The target is a NAC domain-containing protein from Mesangiospermae.

Target sequence: MENYSEIPNRDDEMELPPGFRFHPTDEELITHYLSKKVVDSGFSAVAIGEVDMNKVEPWELPWRAKMGEKEFYFFCVRDKKYPTGLRTNRATAHGYWKATGKDKEIFRGKTLVGMKKTLVFYRGRAPKGEKSNWVSHEYRLEGKFSLENLPKAVKVIDYH

Starting minibinder sequence: DDDDDFDFDDDDDDDDADFEFEGGSGALLRAMARTVRRNARSLREALHMFLDALDEVKNDPRLFRQAKRFFFRKLRRYAAKREARRRAAQ

In silico complex, binder last:
């Protein structure tokens, strides 16, 4: 009789010691983790999952994550072509992610290293969906060339 | 928030005596842990560096399990030392 089946049998080898959380800063997520994924598409981090945000509902993300209870981290492989028949590129079966506010610049010292986009999940069909308590931050590298289809990092937060 | 005073006097003999390594894995894992100890400036940074070390061995399941146990034991000791210092400073 398992009361904790919301996050059942995630790799228990990734349970951190008491007092520790995996909580990279925006800059660390970009320069320490995402940069490795961009350079080596085969890179997989022990603390960061991999998902297609169009094929997974936010309530499924906690058990797909490598670790975390209210904050979950993923590399996101972008498949923009698949859902592009709709008004938004971020639709799921049960809702959509909608950007809120302007993208924020992320710096290491005075050097721009990437951008951060904040999104909120809405249930139902765009644009009339019902706002949920799921928030995500989507991170991308910034560089001289805008390379299409580069991987992104996503931090998903459950505010329930 | 005041994690910048990272200063760990880690006694490798105690870790070796208490931890069972398989085959020759002990030398590698101790070397990785020494690199973290010497270079981390905070417990926060030590965590990221230990996770990096785990990433390097993640494709060898037996080594990965040993590395996880050993590195997380080190983190627990570092946290205990920091907590002890904070109590002594009150």
């Amino acid at each position: 009789m398992e009361n904790y089946s919301e996050i059942p049998n995630r790799d228990d080898e990734m349970e951190l010691p008491p007092g520790f959380r995996f909580h990279p800063t925006d800059e660390e997520l970009i320069t320490h983790y995402l940069s490795k994924k961009v350079v080596d598409s085969g890179f997989s981090a022990v603390a960061i999952g991999e998902v297609d945000m169009n094929k997974v509902e936010p309530w499924e993300l906690p058990w797909r994550a490598k670790m975390g209870e209210k904050e979950f981290y993923f590399f996101c492989v972008r498949d923009k072509k698949y859902p592009t028949g709709l008004r938004t590129n971020r639709a799921t079966a049960h809702g959509y992610w909608k950007a809120t506010g302007k993208d924020k610049e992320i710096f290491r010292g005075k050097t721009l290293v990437g951008m951060k986009k904040t999104l909120v999940f809405y249930r139902g069909r765009a644009p009339k969906g019902e706002k949920s308590n799921w928030v995500s931050h989507e991170y991308r590298l910034e560089g001289k060339f805008s390379l299409e289809n580069l991987p992104k990092a996503v931090k998903v937060i459950d505010y329930h | 928030d005041d994690d910048d005073d990272f200063d760990f006097d880690d006694d490798d003999d105690d870790d070796d005596a208490d931890f069972e390594f398989e085959g020759g894995s002990g030398a590698l894992l101790r070397a990785m842990a020494r690199t973290v100890r010497r270079n981390a400036r905070s417990l926060r940074e030590a965590l990221h560096m230990f996770l990096d070390a785990l990433d390097e061995v993640k494709n060898d399941p037996r080594l990965f399990r040993q590395a996880k146990r050993f590195f997380f034991r080190k983190l627990r000791r570092y946290a205990a030392k920091r907590e002890a210092r904070r109590r002594a400073a009150q």

Every structure and verdict here reflects how a prediction model sees the interface, and none is a laboratory measurement.

## Mutant 1: H48F

What happens when H48F replaces a histidine in the binder's helix 3 with phenylalanine?

The mutant is superior to the starting design by the score. H48 lies against the target's F22, P24 and Y33 and forms hydrogen bonds with E28 and Y33. Phenylalanine cannot make those bonds, yet it touches all the same residues. This largely nonpolar patch seems to value a hydrophobic ring more than the polar links. H48F is carried forward as the baseline.

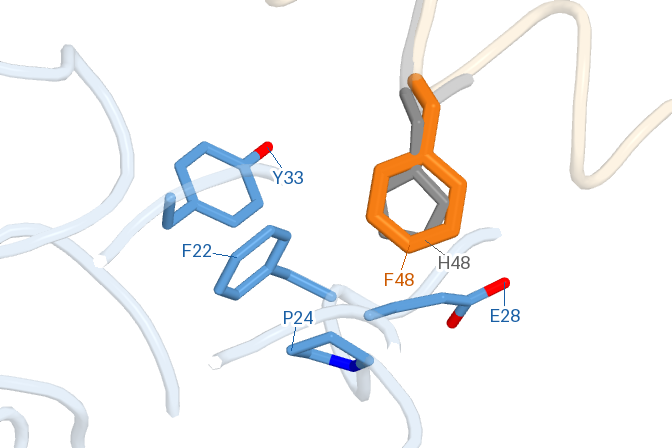
H48F beside target F22, P24, E28 and Y33, with the old side chain gray, the new one orange and the target's residues blue. Throughout, dashed lines are the polar contacts of just the one model drawn; some don't hold up in repeat predictions, and the text doesn't count them.

## Mutant 2: K68V

How does the design respond to K68V, a short branched side chain in helix 4?

By the score it is about level with the baseline, which stays as it is. The binder's K68 rests against target M14, whereas valine only grazes it. Binder F64 also loses M14, and binder F48 loses target F22. The lysine's contact appears to contribute little.

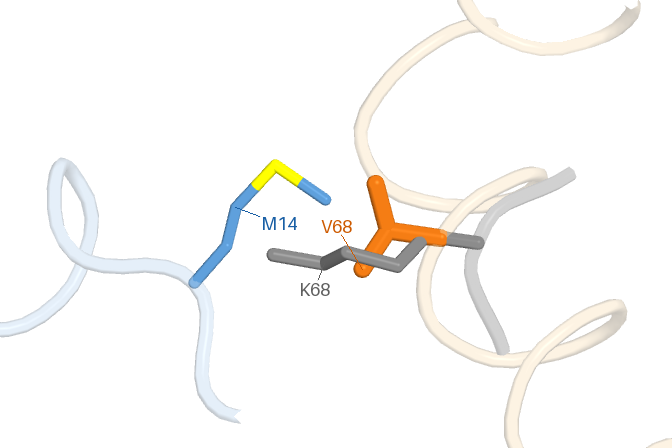
K68V shown with target M14.

## Mutant 3: K58Y

What does K58Y do in the binder loop that follows helix 3?

It makes the design far inferior by the score. K58 touches target S44 and V46 and hydrogen-bonds to both the backbone and the side chain of S44. Tyrosine still touches S44 but bonds to target K66 instead, and binder F64 loses target M14. The new bond is probably a poor substitute for the hold on S44.

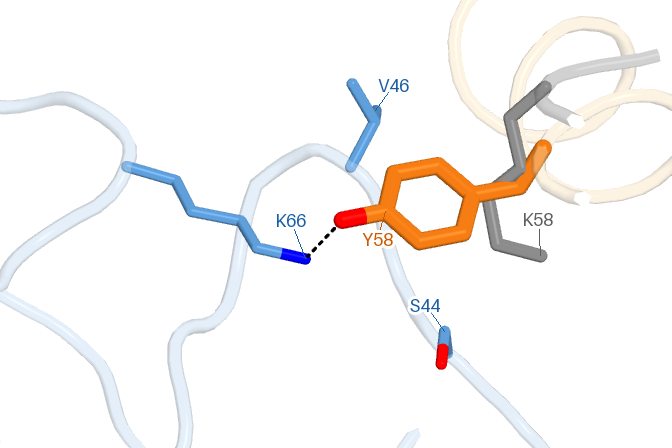
K58Y with target S44, V46 and K66.

## Mutant 4: L47F

Does L47F, a larger hydrophobic side chain in helix 3, change the standing?

The score is essentially unchanged, and L47 stays. Leucine meets target L16 and F20, and phenylalanine extends that reach to R21 and F22. Meanwhile, binder K58 loses its bond to the target's S44 backbone. The gain and the loss may offset each other, so covering more surface does not guarantee progress.

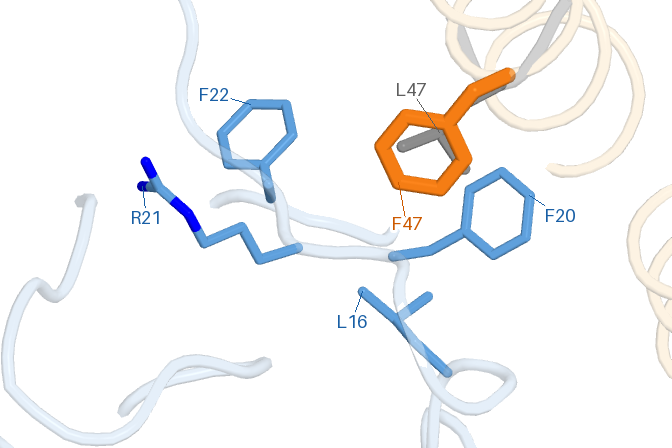
L47F among target L16, F20, R21 and F22.

## Mutant 5: K58R

How does K58R fare, exchanging one positive side chain in the loop for another?

This mutant is inferior by the score. Arginine keeps a hydrogen bond to target S44 but gives up lysine's bond to the S44 backbone and its close fit against S44 and V46. Nearby, binder D55 switches its bond from the target's V46 backbone to S44, and binder L54 loses V46. With the charge preserved, the likely problem is that arginine's broader tip disturbs the local arrangement.

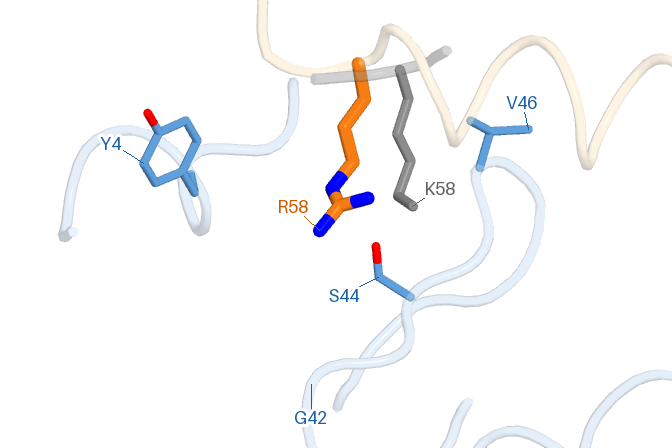
K58R with target Y4, G42, S44 and V46.

## Mutant 6: D55Q

What follows when D55Q turns an acid in helix 3 into a longer, neutral amide?

The result is comparable by the score, so the baseline keeps D55. Aspartate touches target A45 and V46 and hydrogen-bonds to the V46 backbone. Glutamine does all of this and also bonds to target S44. In exchange, binder K58 loses its bonds to S44 and sits near the target's similarly charged K66, while binder L54 loses V46. The negative charge at position 55 seems dispensable when the backbone bond survives.

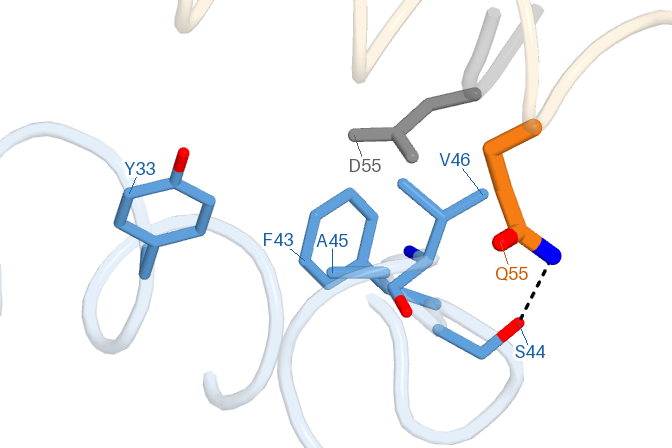
D55Q with target Y33, F43, S44, A45 and V46.

## Mutant 7: K58Q

Where does K58Q, an uncharged polar residue in the loop, leave the design?

It comes out superior by the score. Glutamine reproduces lysine's contacts, bonding to the backbone and side chain of target S44 and lying against S44 and V46. The contacts alone therefore do not explain the gain. One possibility is that glutamine preserves the fit while removing a positive charge near target K66. The baseline becomes H48F+K58Q.

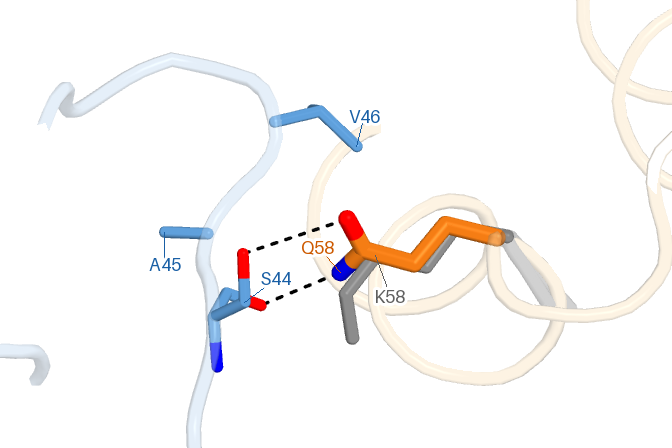
K58Q beside target S44, A45 and V46.

## Mutant 8: F50Y

What is the effect of F50Y, which adds a hydroxyl to a ring in helix 3?

The score hardly moves, and the mutation is not kept. Neither ring makes lasting contact with the target. A hydrogen bond appears elsewhere, between binder R82 and the backbone of target G19, but brings no evident benefit.

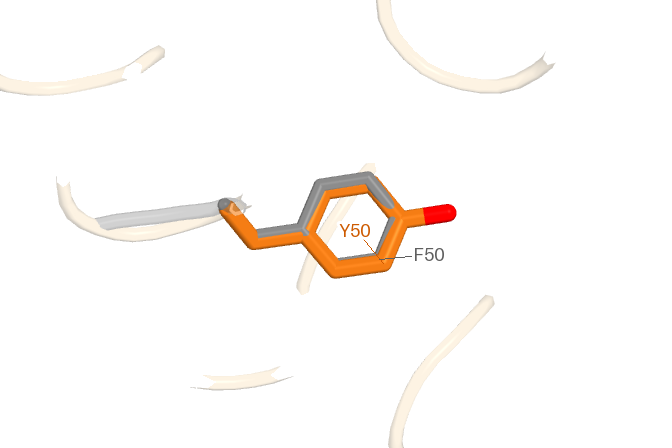
F50Y, with no target residue near enough to be drawn.

## Mutant 9: M49L

How does M49L, a swap between hydrophobic residues in helix 3, compare?

It is on a par with the baseline by the score, and M49 remains. Neither methionine nor leucine engages the target consistently here, which probably explains why a conservative exchange matters so little.

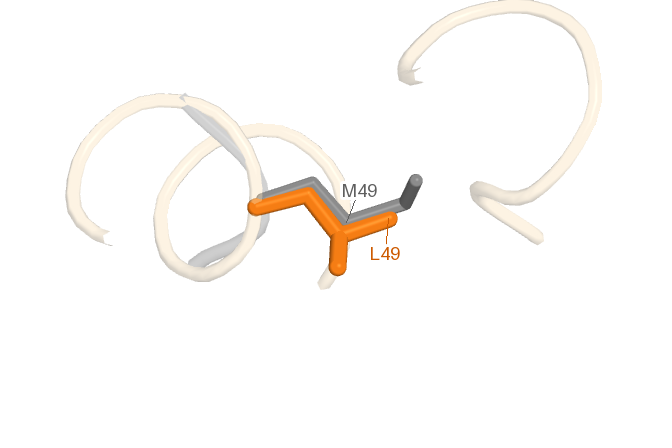
M49L, with no target residue within drawing distance.

## Mutant 10: L51V

What comes of shortening a helix 3 side chain with L51V?

By the score, the mutant is inferior. The binder's L51 spans target F22 and V46, while valine reaches only F22. Binder F48 also shifts, losing target F22 and P24 and gaining H32, and binder L47 picks up target R21. Leucine's length appears useful for bridging two separate stretches of target loop.

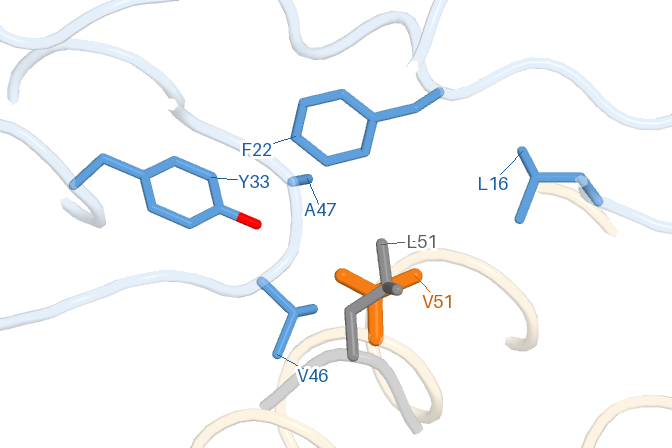
L51V among target L16, F22, Y33, V46 and A47.

## Mutant 11: F64V

How does the design fare with F64V, which trades a ring in helix 4 for a small branched group?

The score rates it inferior to the baseline. F64 reaches target M14 and V46, but valine has no lasting contact with the target. Farther along the helix, binder L75 loses target P17. Hydrophobic character alone seems insufficient here, since the side chain must also be large enough to cross the gap.

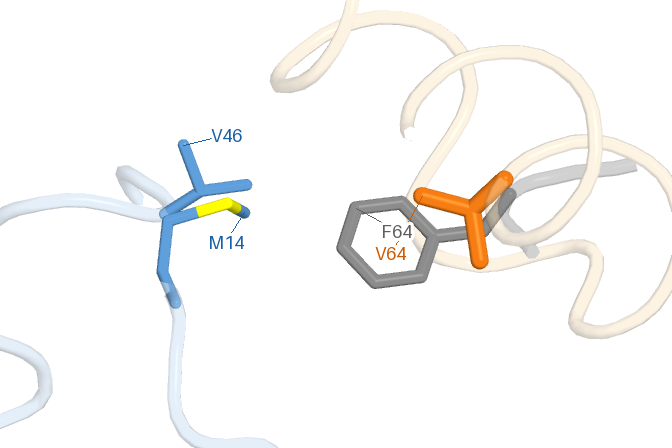
F64V with target M14 and V46.

## Mutant 12: D55I

What happens when D55I puts a hydrophobic side chain at this helix 3 position?

The mutant is far inferior by the score. Aspartate touches target A45 and bonds to the V46 backbone. Isoleucine lies against S44, A45 and V46 but cannot form that bond, and binder Q58 loses its close fit to S44 and V46. Because glutamine keeps the bond and is tolerated, the likely cost is covering a polar backbone group without giving it a partner.

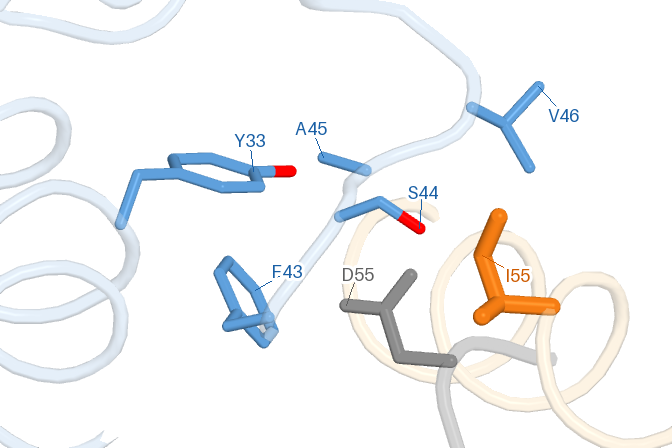
D55I with target Y33, F43, S44, A45 and V46.

## Mutant 13: R44N

What does R44N, a shorter and neutral polar residue in helix 3, do to the design?

It proves inferior by the score. The binder's R44 forms a salt bridge with target E28 and a hydrogen bond to the backbone of target H23. Asparagine keeps neither and finds no other stable contact. Arginine's reach and charge both plausibly matter, though this mutant cannot separate them.

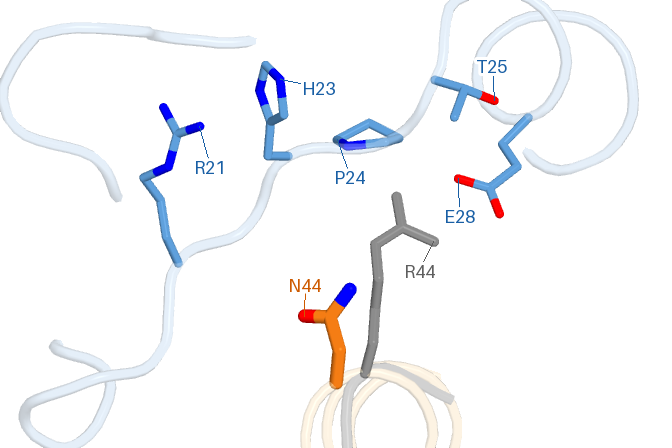
R44N with target R21, H23, P24, T25 and E28.

## Mutant 14: L75Y

How does L75Y, an aromatic side chain in helix 4, measure up?

It is far inferior to the baseline by the score. Leucine nestles against target P17 and F20, whereas tyrosine holds on to neither. Binder F72 gains F20, but in helix 3 the binder's L43, L47 and F48 lose target F20, L16 and F22, respectively. The bulkier ring with its polar tip probably fits poorly and unsettles the wider hydrophobic face.

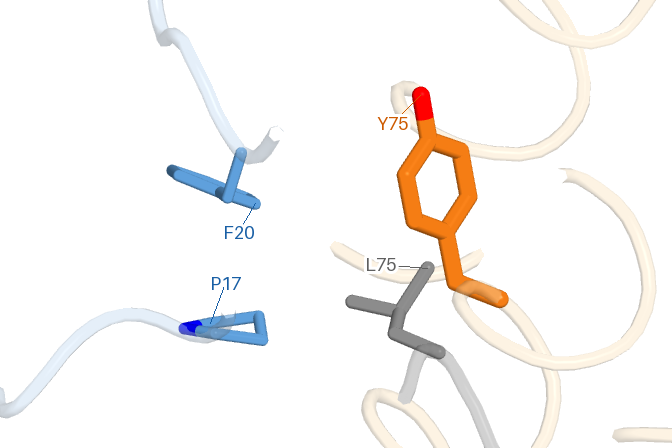
L75Y with target P17 and F20.

## Mutant 15: Q58P

What results from Q58P, which places proline in the loop?

The score marks this mutant as far inferior. Glutamine's hydrogen bonds to target S44 vanish, along with its contacts with S44 and V46. Proline has no polar side chain to replace them, and its ring may also reshape the loop. Of the residues tried here, lysine and glutamine fare best, and only they bond to the S44 backbone.

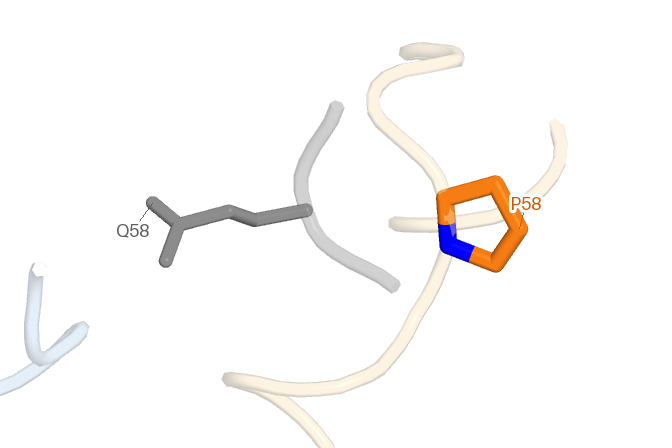
Q58P, with the old binder laid onto the new pose and no target residue near enough to be drawn.

## Mutant 16: D52L

What happens when D52L replaces an acid in helix 3 with leucine?

The design is superior by the score. D52 forms a hydrogen bond with target H32 and a salt bridge with target K36. Leucine instead lies against H32 and Y33 on the target's helix. Binder F48 trades target F22 for H32, binder L47 gains target R21, binder Q58 loses its bond to the side chain of target S44, and binder E45 comes near the like-charged target E28.

A nonpolar side chain against these rings may be worth more than polar links that compete with water. The baseline becomes H48F+D52L+K58Q.

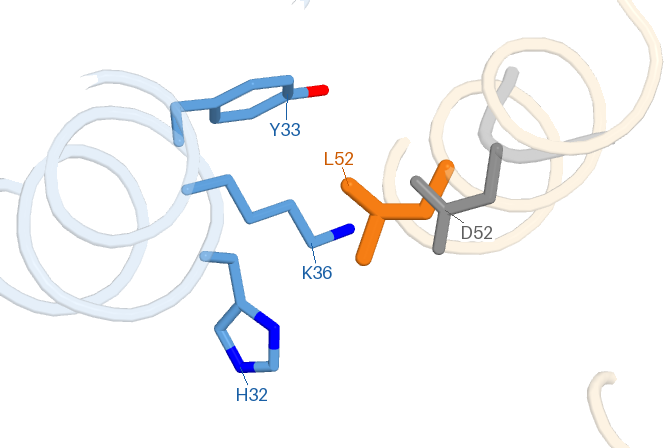
D52L beside target H32, Y33 and K36.

## Mutant 17: A79E

Does A79E, which adds length and negative charge in helix 4, alter the result?

The two designs are about equal by the score, and A79 stays. Both side chains touch target F20, although the mutant loses binder L43's contact with F20 and binder L75's with target P17. Glutamate may be tolerated because its carbon stem can meet the ring while its charge faces water.

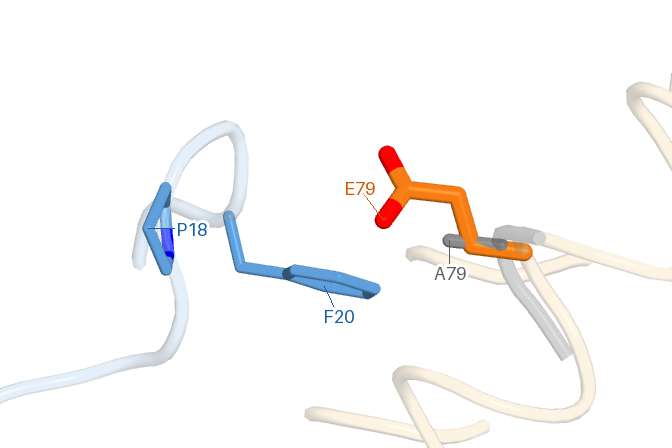
A79E with target P18 and F20.

## Mutant 18: D55L

How does D55L fare, making the acid-to-leucine exchange one helical turn beyond binder L52?

It is far inferior by the score and is not kept. In the baseline, D55 touches target F43 and A45 and bonds to the V46 backbone. The model cannot place the mutant on the target reliably, so its contacts cannot be read. Leucine, like isoleucine, has no side-chain group able to make that bond, which suggests a shared cause.

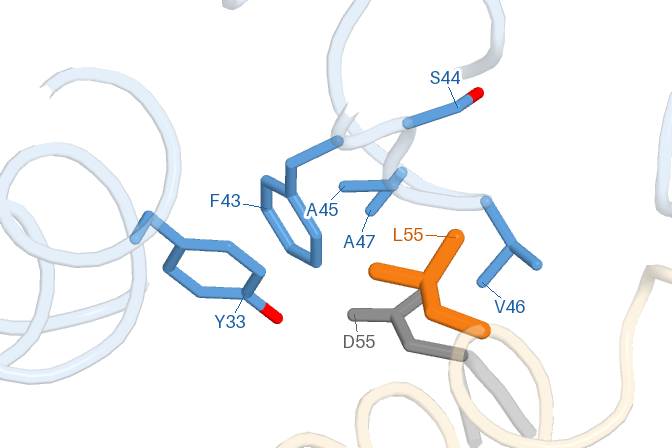
D55L laid onto the earlier design's pose, with target Y33, F43, S44, A45, V46 and A47.

## The resulting design

The best design overall is H48F+D52L+K58Q. It is far superior to the start by the score, and its interface is predicted with confidence.

Final sequence: DDDDDFDFDDDDDDDDADFEFEGGSGALLRAMARTVRRNARSLREALFMFLLALDEVQNDPRLFRQAKRFFFRKLRRYAAKREARRRAAQ

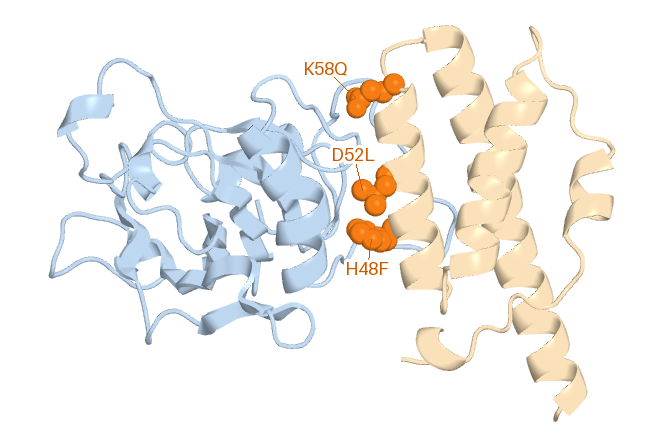
The whole final complex, with the target pale blue, the binder pale orange and the side chains changed by H48F+D52L+K58Q as orange spheres.

## What this target wants

The predictions favor a hydrophobic face across the binder's helices 3 and 4. Phenylalanine at 48 and leucine at 52 suit the surface around target H32 and Y33. Leucine at 51 bridges target F22 and V46, a large ring at 64 reaches V46, and leucine at 75 fits target P17 and F20. Position 47 accepts leucine or phenylalanine.

They also favor polar side chains where the target offers its backbone. Binder R44 bonds to target H23 while pairing with E28, aspartate or glutamine at 55 bonds to target V46, and glutamine at 58 bonds to target S44.

The changes to avoid, on these predictions, are isoleucine or leucine at binder position 55, tyrosine at 75, and tyrosine, proline or, less severely, arginine at 58. Shortening 44, 51 or 64 is also disfavored, while the mutations tried at 49, 50, 68 and 79 make little difference. In these models, exchanging a polar residue for a hydrophobic one pays beside the target's rings and costs heavily where it removes a bond to the target's backbone.